Antibody mutations against ribosomal protein uL24

The target is large ribosomal subunit protein uL24 from Bacteria candidate phyla: MIDYKMKIRKGDNVLVILGKDRGKSGLVERVVRENGKVVVTSVQTAKKHVKPGKKYPSGGIVEIQMPIPASNVMLICPSCGKSTRVGMDRSKERALRICVKCKKSVQTEVIK

The starting binder is an antibody Fv: VH: QVQLQESGPGLVKPSETLSLTCTVSGFSINQGMWHWVRQAPGKGLEWLGVIVGPSNTKYNTPFTSRLTISVDTSKNQFSLKLSSVTAADTAVYYCARLDDAVFEHWGQGTLVTVSS VL: EIVLTQSPDFQSVTPKEKVTITCRASQSIGSDLHWYQQKPDQSPKLLIKHASTLVSGIPSRFSGSGSGTDFTLTINSLEAEDAATYYCQQNNGYRSTFGQGTKLEIK

Backbone model:
Amino acid sequence: MIDYKMKIRKGDNVLVILGKDRGKSGLVERVVRENGKVVVTSVQTAKKHVKPGKKYPSGGIVEIQMPIPASNVMLICPSCGKSTRVGMDRSKERALRICVKCKKSVQTEVIK
Amino acid sequence: QVQLQESGPGLVKPSETLSLTCTVSGFSINQGMWHWVRQAPGKGLEWLGVIVGPSNTKYNTPFTSRLTISVDTSKNQFSLKLSSVTAADTAVYYCARLDDAVFEHWGQGTLVTVSS
Amino acid sequence: EIVLTQSPDFQSVTPKEKVTITCRASQSIGSDLHWYQQKPDQSPKLLIKHASTLVSGIPSRFSGSGSGTDFTLTINSLEAEDAATYYCQQNNGYRSTFGQGTKLEIK
């Protein structure tokens, strides 16, 4: 099932608007499309006991950033700086994500 | 009432690091975009960079290798470090908040002189 | 990078006259061009936002116009207190740029 509400992408700056981390901001490290969730830097961390393995050779207790619902965050617009929902502008050859408040593209420069 | 106040040494020796702190009151540093702008004597405004949230920075291209902007959320402050300064870095340094695409709130500015 | 170019760099003006300052953007920025006034030893002061919206508390003799790449700040009936340097500014992709400034003096 494709979740067409998932307009938040990896690399977006977001503000947490719901939950225990309300008022925190950070970068989206990962999008979990199947569940409509995002992983945000320094948001919703949990301690997990992991067994020794390749990723954690010694195992033990690690802090893992847990996914949160995408509905709990809003994009911080690169142009106006406001927390915003993301719309789509389909009037161009490619559909573009836009800030619904200022109507400018929320795409930033591509890092090569 | 939103207020920004720059602080730091007014004199820095060449080749050393210029370090300034902006203390923000009346607004959470987690909201908005936090910028540094400078103005050399008799010259125009020069945008240096921005920090958004705890660690997302963008720097003006000439300063990419020398400039670091950081946030201390617990103190509601953000800071500027400019390494390897020369006399060309003598300027008034402003901190400012961008909201609604504009800078409505500025610090009073602090002059930093780079001199032996 | 979006470059803003102001004209003129300097203007000496008689009180009560109309003053026009222009700002040209290197690419279209819609209406997202903003104007500031700076007096000596002071922080910049926002005058006009989004090309034409007068900020609360700014005298009505100030106005702004334009869209796309060409923008104008107008001072109708210049007063002595309007002697200052004026800057245009835009923000895109987290990055801001300023015009080089226009200094107004009173004759």
């Amino acid at each position: 099932m494709i979740d067409y509400k998932m307009k938040i992408r990896k690399g977006d700056n977001v503000l947490v608007i719901l939950g225990k981390d309300r008022g925190k901001s950070g970068l989206v490290e990962r999008v979990v499309r199947e569940n409509g969730k995002v992983v945000v830097t320094s948001v919703q961390t949990a301690k997990k006991h992991v067994k020794p393995g390749k990723k954690y050779p010694s195992g033990g207790i690690v802090e893992i950033q847990m996914p949160i619902p995408a509905s709990n965050v809003m994009l911080i617009c690169p142009s106006c700086g406001k927390s915003t929902r993301v719309g789509m502008d389909r009037s161009k050859e490619r559909a573009l994500r836009i800030c619904v408040k200022c109507k400018k593209s929320v795409q930033t420069e591509v890092i090569k | 009432q939103v207020q920004l106040q720059e602080s730091g040494p007014g004199l820095v020796k060449p080749s050393e690091t210029l370090s300034l702190t902006c203390t923000v009151s009346g607004f959470s540093i987690n909201q908005g975009m936090w910028h540094w702008v400078r103005q050399a004597p008799g010259k125009g405004l020069e945008w240096l960079g921005v920090i958004v949230g705890p660690s997302n920075t963008k720097y003006n291209t000439p300063f990419t290798s020398r400039l670091t902007i950081s946030v201390d959320t617990s103190k509601n402050q953000f800071s500027l470090k400019l390494s390897s300064v020369t006399a060309a870095d003598t300027a008034v340094y402003y901190c400012a908040r961008l909201d609604d695409a504009v800078f409505e709130h500025w610090g009073q500015g602090t002059l930093v002189t780079v001199s032996s | 990078e979006i470059v803003l170019t102001q004209s003129p760099d300097f203007q000496s003006v008689t009180p009560k006259e109309k003053v026009t300052i222009t700002c040209r953007a290197s690419q279209s920025i819609g209406s997202d061009l903003h104007w500031y006034q700076q007096k000596p030893d002071q922080s910049p002061k926002l005058l006009i936002k989004h090309a034409s919206t007068l900020v609360s508390g700014i005298p009505s003799r100030f106005s702004g116009s334009g869209s796309g790449t060409d923008f104008t700040l107008t001072i109708n009936s210049l007063e002595a207190e309007d002697a200052a340097t004026y800057y245009c500014q835009q923000n895109n992709g987290y990055r801001s740029t300023f015009g080089q400034g226009t200094k107004l003096e009173i004759k």

The site centres on the target stretch from Ile76 to Lys82, where Pro78, Ser79 and Cys80 form a loop between strands. It also takes in the target strand residues Asn13, Leu15 and Gly23 to Leu27, along with loop residues such as Lys104 and Thr108.

Antibody residues are marked heavy or light and numbered sequentially along each chain, not by an antibody scheme. All structures and outcomes here come from computation, not from measurement. Each trial mutates the best design so far, called the incumbent, and is compared with it.

Trial 1. What does heavy Asn56Asp/light Tyr94Leu do? Both original residues hydrogen-bond to target Asn13, and heavy Asn56 also touches target Leu27. Light Tyr94 rests against target Pro78 and Thr108 and shares a backbone hydrogen bond with that proline.

Prediction: The pair ranks lower and is dropped. The variant cannot be placed reliably on the target, so its contacts are unknown. Disturbed bonding around target Asn13 is a possible cause, but either mutation could be responsible.

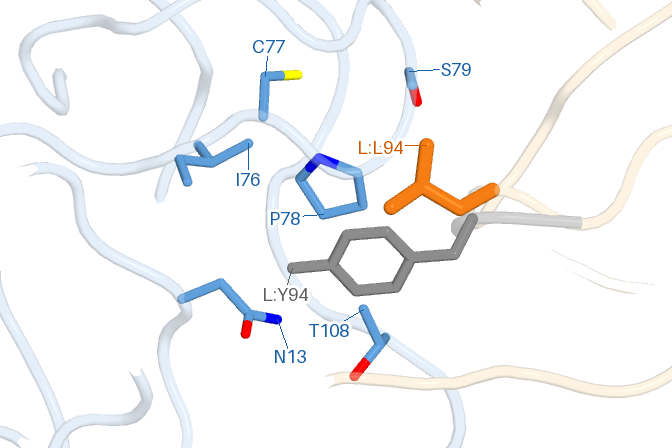
Light Tyr94Leu is overlaid on the incumbent's pose near target Asn13, Pro78 and Thr108, with the old side chain gray, the new one orange and target residues blue. Throughout, dashed lines are the polar contacts of just the one model drawn; the text goes by what most predictions agree on, which may be fewer bonds.

Trial 2. How does heavy Asn56His/light Tyr94Trp fare? The same hydrogen-bond partners of target Asn13 are replaced, this time by larger side chains with nitrogen-containing rings.

Prediction: Computed binding goes down, and no dependable arrangement of the complex emerges. Both replacements can form hydrogen bonds, which suggests that this ability alone is not enough at one or both positions.

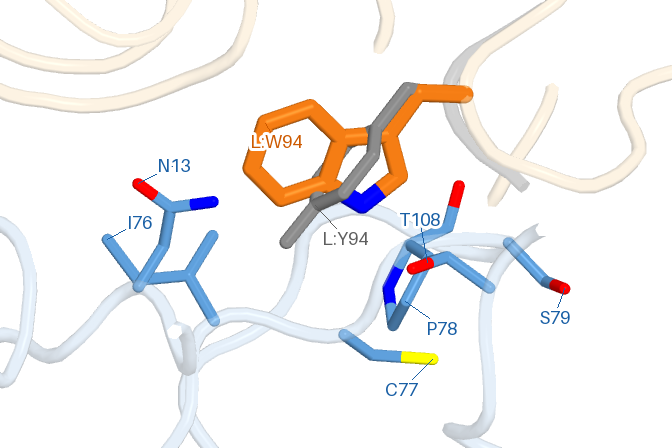
Light Tyr94Trp is superimposed on the incumbent's pose beside target Asn13, Pro78 and Thr108.

Trial 3. What about light Tyr94Met alone? A flexible, nonpolar chain replaces the tyrosine that bonds to target Asn13 and lies against target Pro78 and Thr108.

Prediction: The mutation is predicted to impair binding. Its contacts are uncertain, but this time the loss belongs to a single position. Tyrosine probably suits it by combining a flat ring, a good partner for proline, with a hydrogen-bonding hydroxyl.

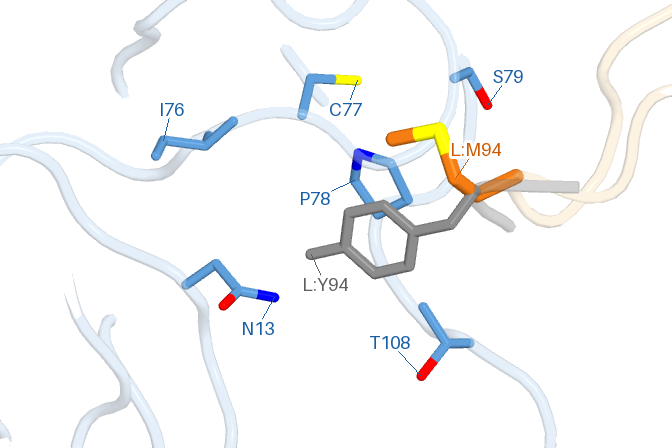
Light Tyr94Met is laid over the incumbent's pose near target Asn13, Pro78 and Thr108.

Trial 4. What follows from heavy Ala101Phe? The alanine sits against target Cys80, and their backbones are hydrogen-bonded.

Prediction: The variant comes out behind, with no well-defined placement. Where backbones approach this closely, there may be too little room for a phenyl ring.

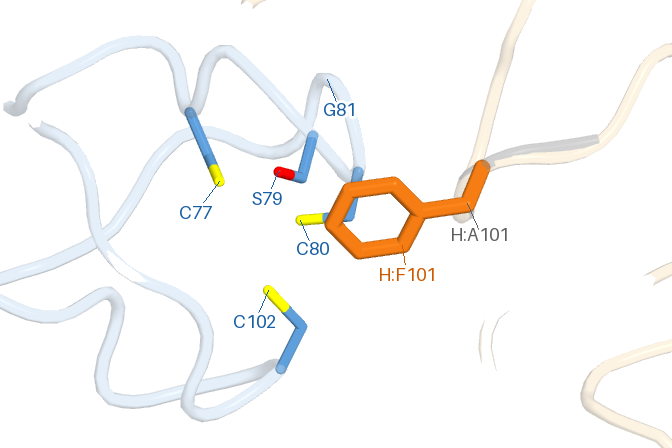
Heavy Ala101Phe is overlaid on the incumbent's pose by target Cys77, Cys80 and Cys102.

Trial 5. How does heavy Ala101Arg compare? The small neighbour of target Cys80 now becomes long, flexible and positively charged.

Prediction: Arginine ranks lower, and the starting design remains the incumbent. The complex is again uncertain. Since two chemically different large residues both lose to alanine, size is the simplest inference.

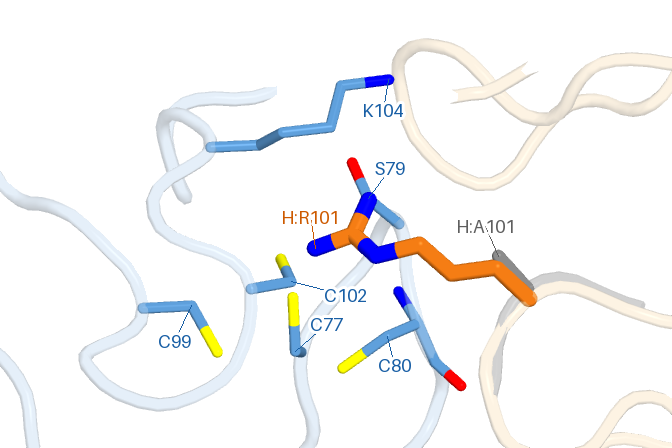
Heavy Ala101Arg is set on the incumbent's pose near target Cys80, Cys102 and Lys104.

Trial 6. What does light Asn91His do? The asparagine hydrogen-bonds to the target backbone at Pro78 and Ser79.

Prediction: Computed binding goes up, and light His91 joins the incumbent. It keeps the bond to target Pro78 and leans against target Ser79, while heavy Asn30 gains contact with target Gly23. The ring may cover the loop more fully while still supplying a hydrogen bond.

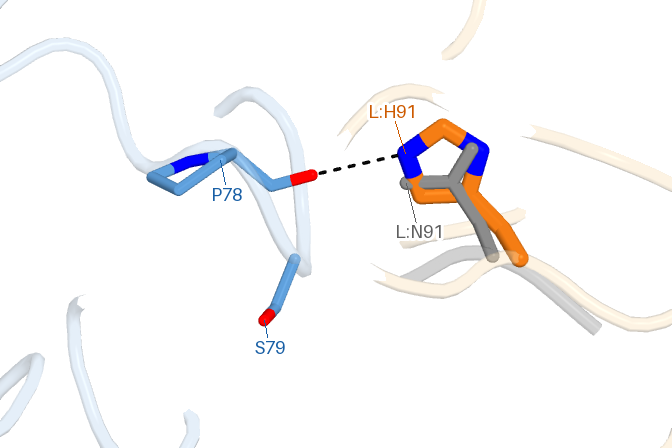
Light Asn91His is shown with target Pro78 and Ser79.

Trial 7. What is the effect of heavy Asn30Asp? This asparagine touches target Gly23 and hydrogen-bonds to its backbone, while its own backbone bonds to target Ser25.

Prediction: The variant ranks far lower and has no trustworthy placement. Aspartate has nearly the same shape, but its charged side chain cannot donate a hydrogen bond. If it faces a backbone carbonyl, an attraction would become a repulsion.

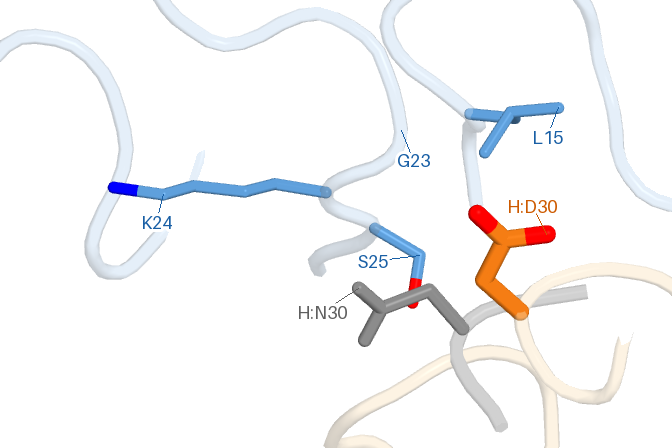
Heavy Asn30Asp appears beside target Gly23, Lys24 and Ser25.

Trial 8. What happens with heavy Gly32Leu? The glycine only grazes target Ile76 and Gly81.

Prediction: Computed binding is about unchanged, so the incumbent keeps glycine. Leucine does reach target Gly81 and Lys82, but the added contact brings no clear benefit, for reasons the structure leaves open.

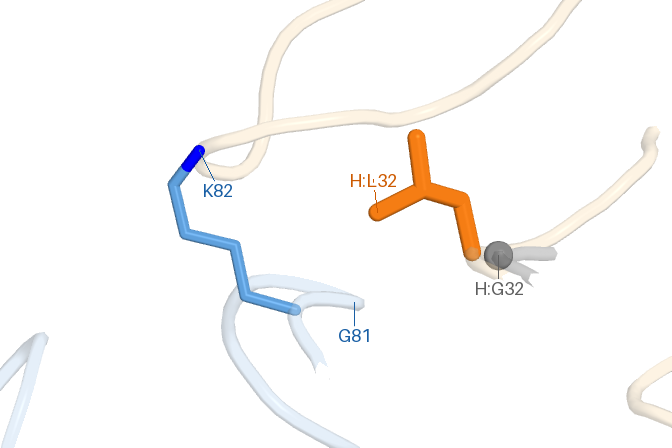
Heavy Gly32Leu is drawn with target Gly81 and Lys82.

Trial 9. How does light Asn92Asp fare? The asparagine has no consistent contact with the target, and the mutation adds a negative charge.

Prediction: It comes out behind and is set aside. Yet the aspartate forms a salt bridge with target Lys104, and heavy Asn30 picks up contact with target Lys24. These gains do not explain the loss, and they show that a new salt bridge need not raise a design's rank.

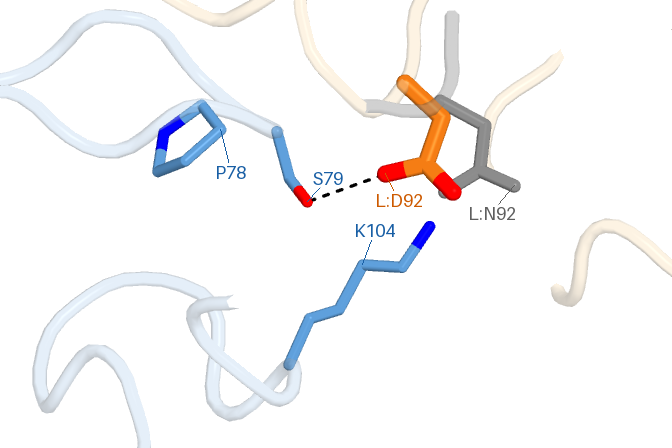
Light Asn92Asp is shown near target Pro78, Ser79 and Lys104.

Trial 10. What does heavy Asn56Ser/light Gly93Leu do? Heavy Asn56 touches and hydrogen-bonds to target Asn13, while light Gly93 just brushes target Pro78.

Prediction: The pair is predicted to improve binding, and both mutations are carried forward. Heavy Ser56 retains only the hydrogen bond to target Asn13, and heavy Asn30 loses its packing against target Gly23. Light Leu93 settles against target Pro78 and forms a backbone hydrogen bond with it. A closer fit around the proline may account for the gain, though neither mutation is tested alone.

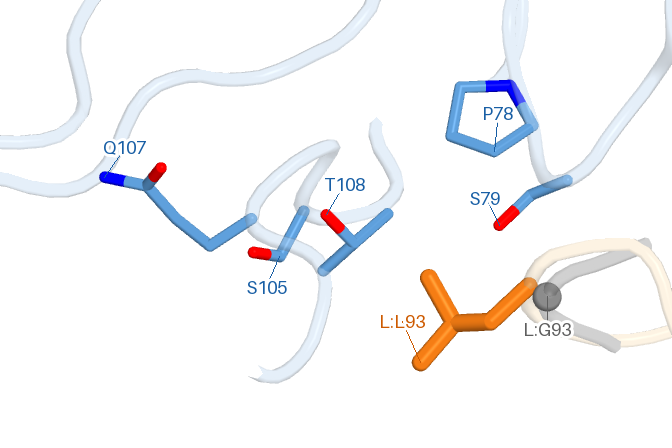
Light Gly93Leu appears with target Pro78, Ser79, Gln107 and Thr108.

Trial 11. What comes of heavy Met33Tyr? The methionine lies against target Pro78 and Gly81.

Prediction: Computed binding goes down sharply, and the variant finds no convincing position on the target. Methionine can probably bend to follow the loop where a broad, rigid ring cannot.

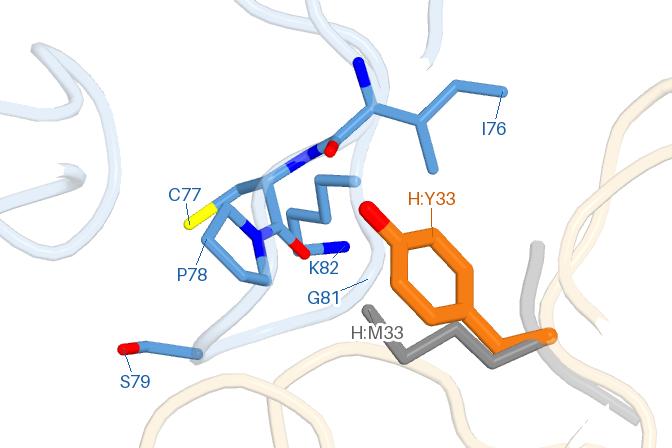
Heavy Met33Tyr is overlaid on the incumbent's pose near target Ile76, Pro78 and Gly81.

Trial 12. How does light Asp32Leu/light Leu93Asp compare? Light Asp32 lies against target Lys104 in a salt bridge, and light Leu93 meets target Pro78 through packing and a backbone hydrogen bond.

Prediction: This pair comes out far behind, and its contacts cannot be assigned. One mutation removes the lysine's charge partner, and the other puts a charge beside a nonpolar ring. Either or both could be costly.

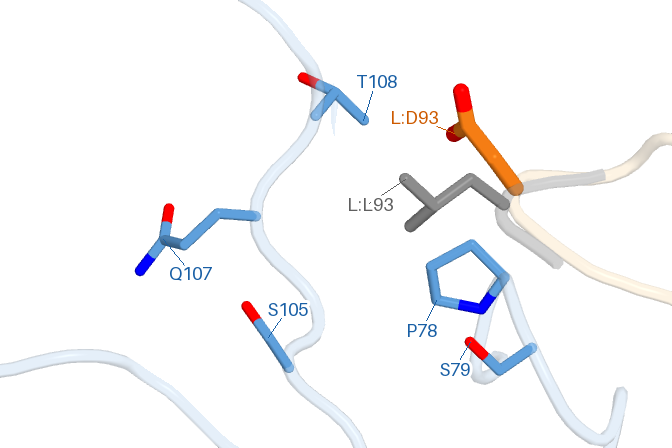
Light Leu93Asp is drawn near target Pro78, Ser79, Gln107 and Thr108.

Trial 13. What about heavy Met33Trp/heavy Ser56Asn? Heavy Met33 contacts target Pro78 and Gly81. Heavy Ser56, which bonds to target Asn13, returns to its starting identity.

Prediction: The variant ranks far lower, without a reliable structure for the complex. Tryptophan is the likelier cause, since tyrosine there also loses heavily and earlier incumbents carry heavy Asn56, but the trial does not separate them.

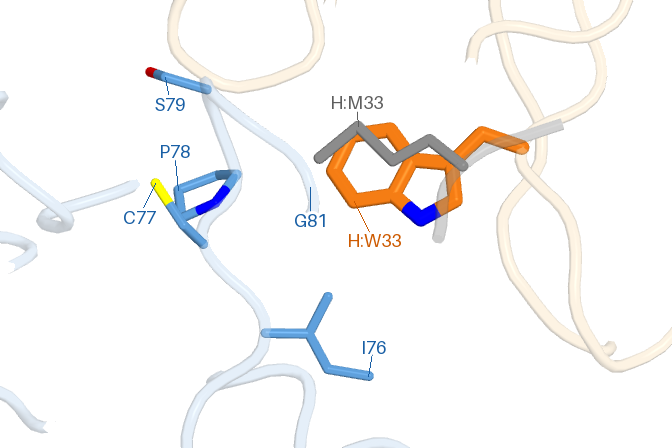
Heavy Met33Trp is shown beside target Ile76, Pro78 and Gly81.

Trial 14. What is the effect of heavy Val52Ala/light Tyr94Val? Heavy Val52 rests on target Asn13 and Ile76. Light Tyr94 bonds to target Asn13 and holds target Pro78 through packing and a backbone hydrogen bond.

Prediction: The pair is predicted to impair binding greatly and is discarded. How it would sit is unclear. Both side chains shrink, plausibly leaving gaps around target Asn13, although the share due to each is unknown.

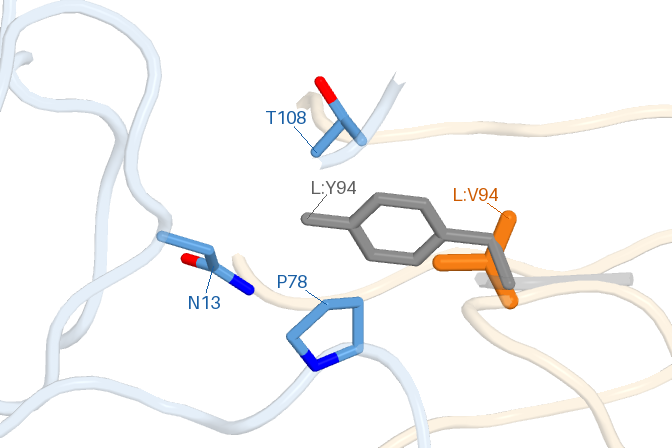
Light Tyr94Val appears with target Asn13, Pro78 and Thr108.

Trial 15. What happens with heavy Gly32Leu/light Asn92Asp? In this incumbent, heavy Gly32 skims target Ile76 and Gly81, and light Asn92 makes only glancing contact with target Pro78, Ser79 and Lys104.

Prediction: The combination comes out ahead and becomes the incumbent. Heavy Leu32 lies against target Lys82. Light Asp92 forms a salt bridge with target Lys104 and now also hydrogen-bonds to target Ser79, while light Leu93 loses its packing against target Pro78. Singly, the heavy mutation is neutral and the light one unfavorable, but those trials precede heavy Asn56Ser/light Gly93Leu. The gain could therefore reflect the pairing or the changed background, with light Leu93 perhaps positioning the neighbouring aspartate better.

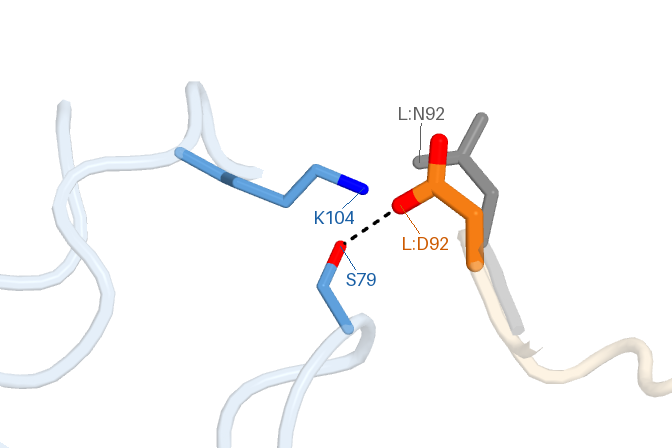
Light Asn92Asp is drawn with target Ser79 and Lys104.

Trial 16. How does heavy Ser56Phe fare? The serine hydrogen-bonds to target Asn13, and its replacement is a large, nonpolar ring.

Prediction: Phenylalanine ranks higher and is kept. The hydrogen bond disappears, and the ring spreads over target Asn13 and Leu27. Covering this partly nonpolar patch appears to be worth more than the serine's bond.

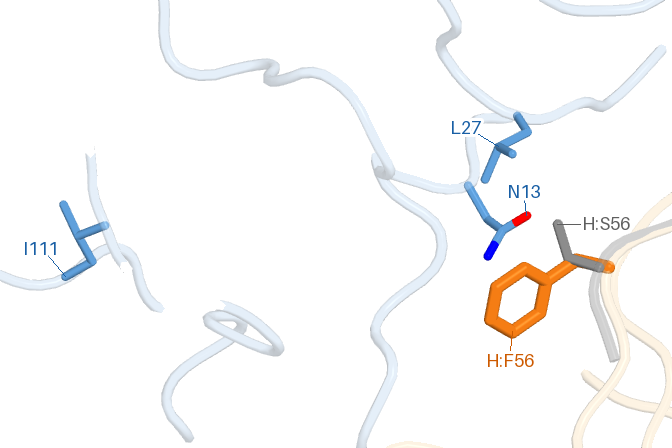
Heavy Ser56Phe is shown with target Asn13, Leu27 and Ile111.

The best design overall carries heavy Gly32Leu/Asn56Phe and light Asn91His/Asn92Asp/Gly93Leu. It ranks far higher than the starting design, and its interface is predicted with confidence.

Its sequence is: VH: QVQLQESGPGLVKPSETLSLTCTVSGFSINQLMWHWVRQAPGKGLEWLGVIVGPSFTKYNTPFTSRLTISVDTSKNQFSLKLSSVTAADTAVYYCARLDDAVFEHWGQGTLVTVSS VL: EIVLTQSPDFQSVTPKEKVTITCRASQSIGSDLHWYQQKPDQSPKLLIKHASTLVSGIPSRFSGSGSGTDFTLTINSLEAEDAATYYCQQHDLYRSTFGQGTKLEIK

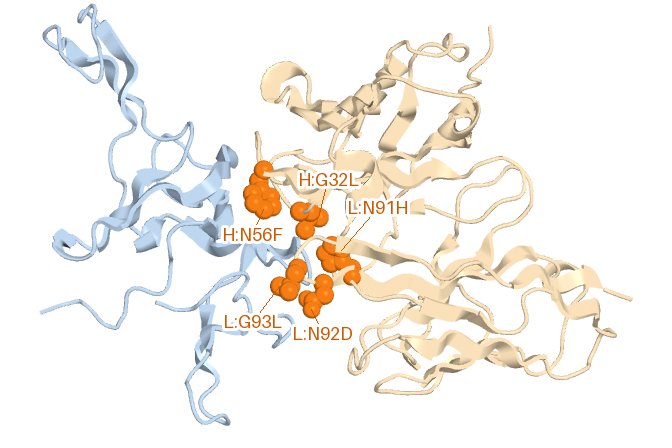
The whole final complex shows the target in pale blue and the antibody in pale orange, with side chains that differ from the start as orange spheres.

Against this target, the predictions favor a binder that follows the backbone of the central loop closely. Light His91, Leu93 and Tyr94 hydrogen-bond to the backbone of target Pro78, and heavy Asp100 and Ala101 to that of target Cys80. The preferred side chains are histidine at light 91, tyrosine at light 94, a small alanine at heavy 101 and a flexible methionine at heavy 33.

Around that core, they favor acidic partners for the target's lysines: heavy Asp99 for Lys82, and light Asp32 and Asp92 for Lys104. Light Asp92 is supported only in a design that also has heavy Leu32 and light Leu93. On the strands, they favor a hydrogen-bond donor at heavy 30 and nonpolar cover from heavy Val52 and Phe56 over target Asn13, Leu27 and Ile76.

The predictions argue against bulk at heavy 101, aromatic rings at heavy 33, aspartate at heavy 30 and replacing light Tyr94. Removing light Asp32, placing an acid at light 93 and shrinking heavy Val52 also look risky, though each is tested only alongside another mutation.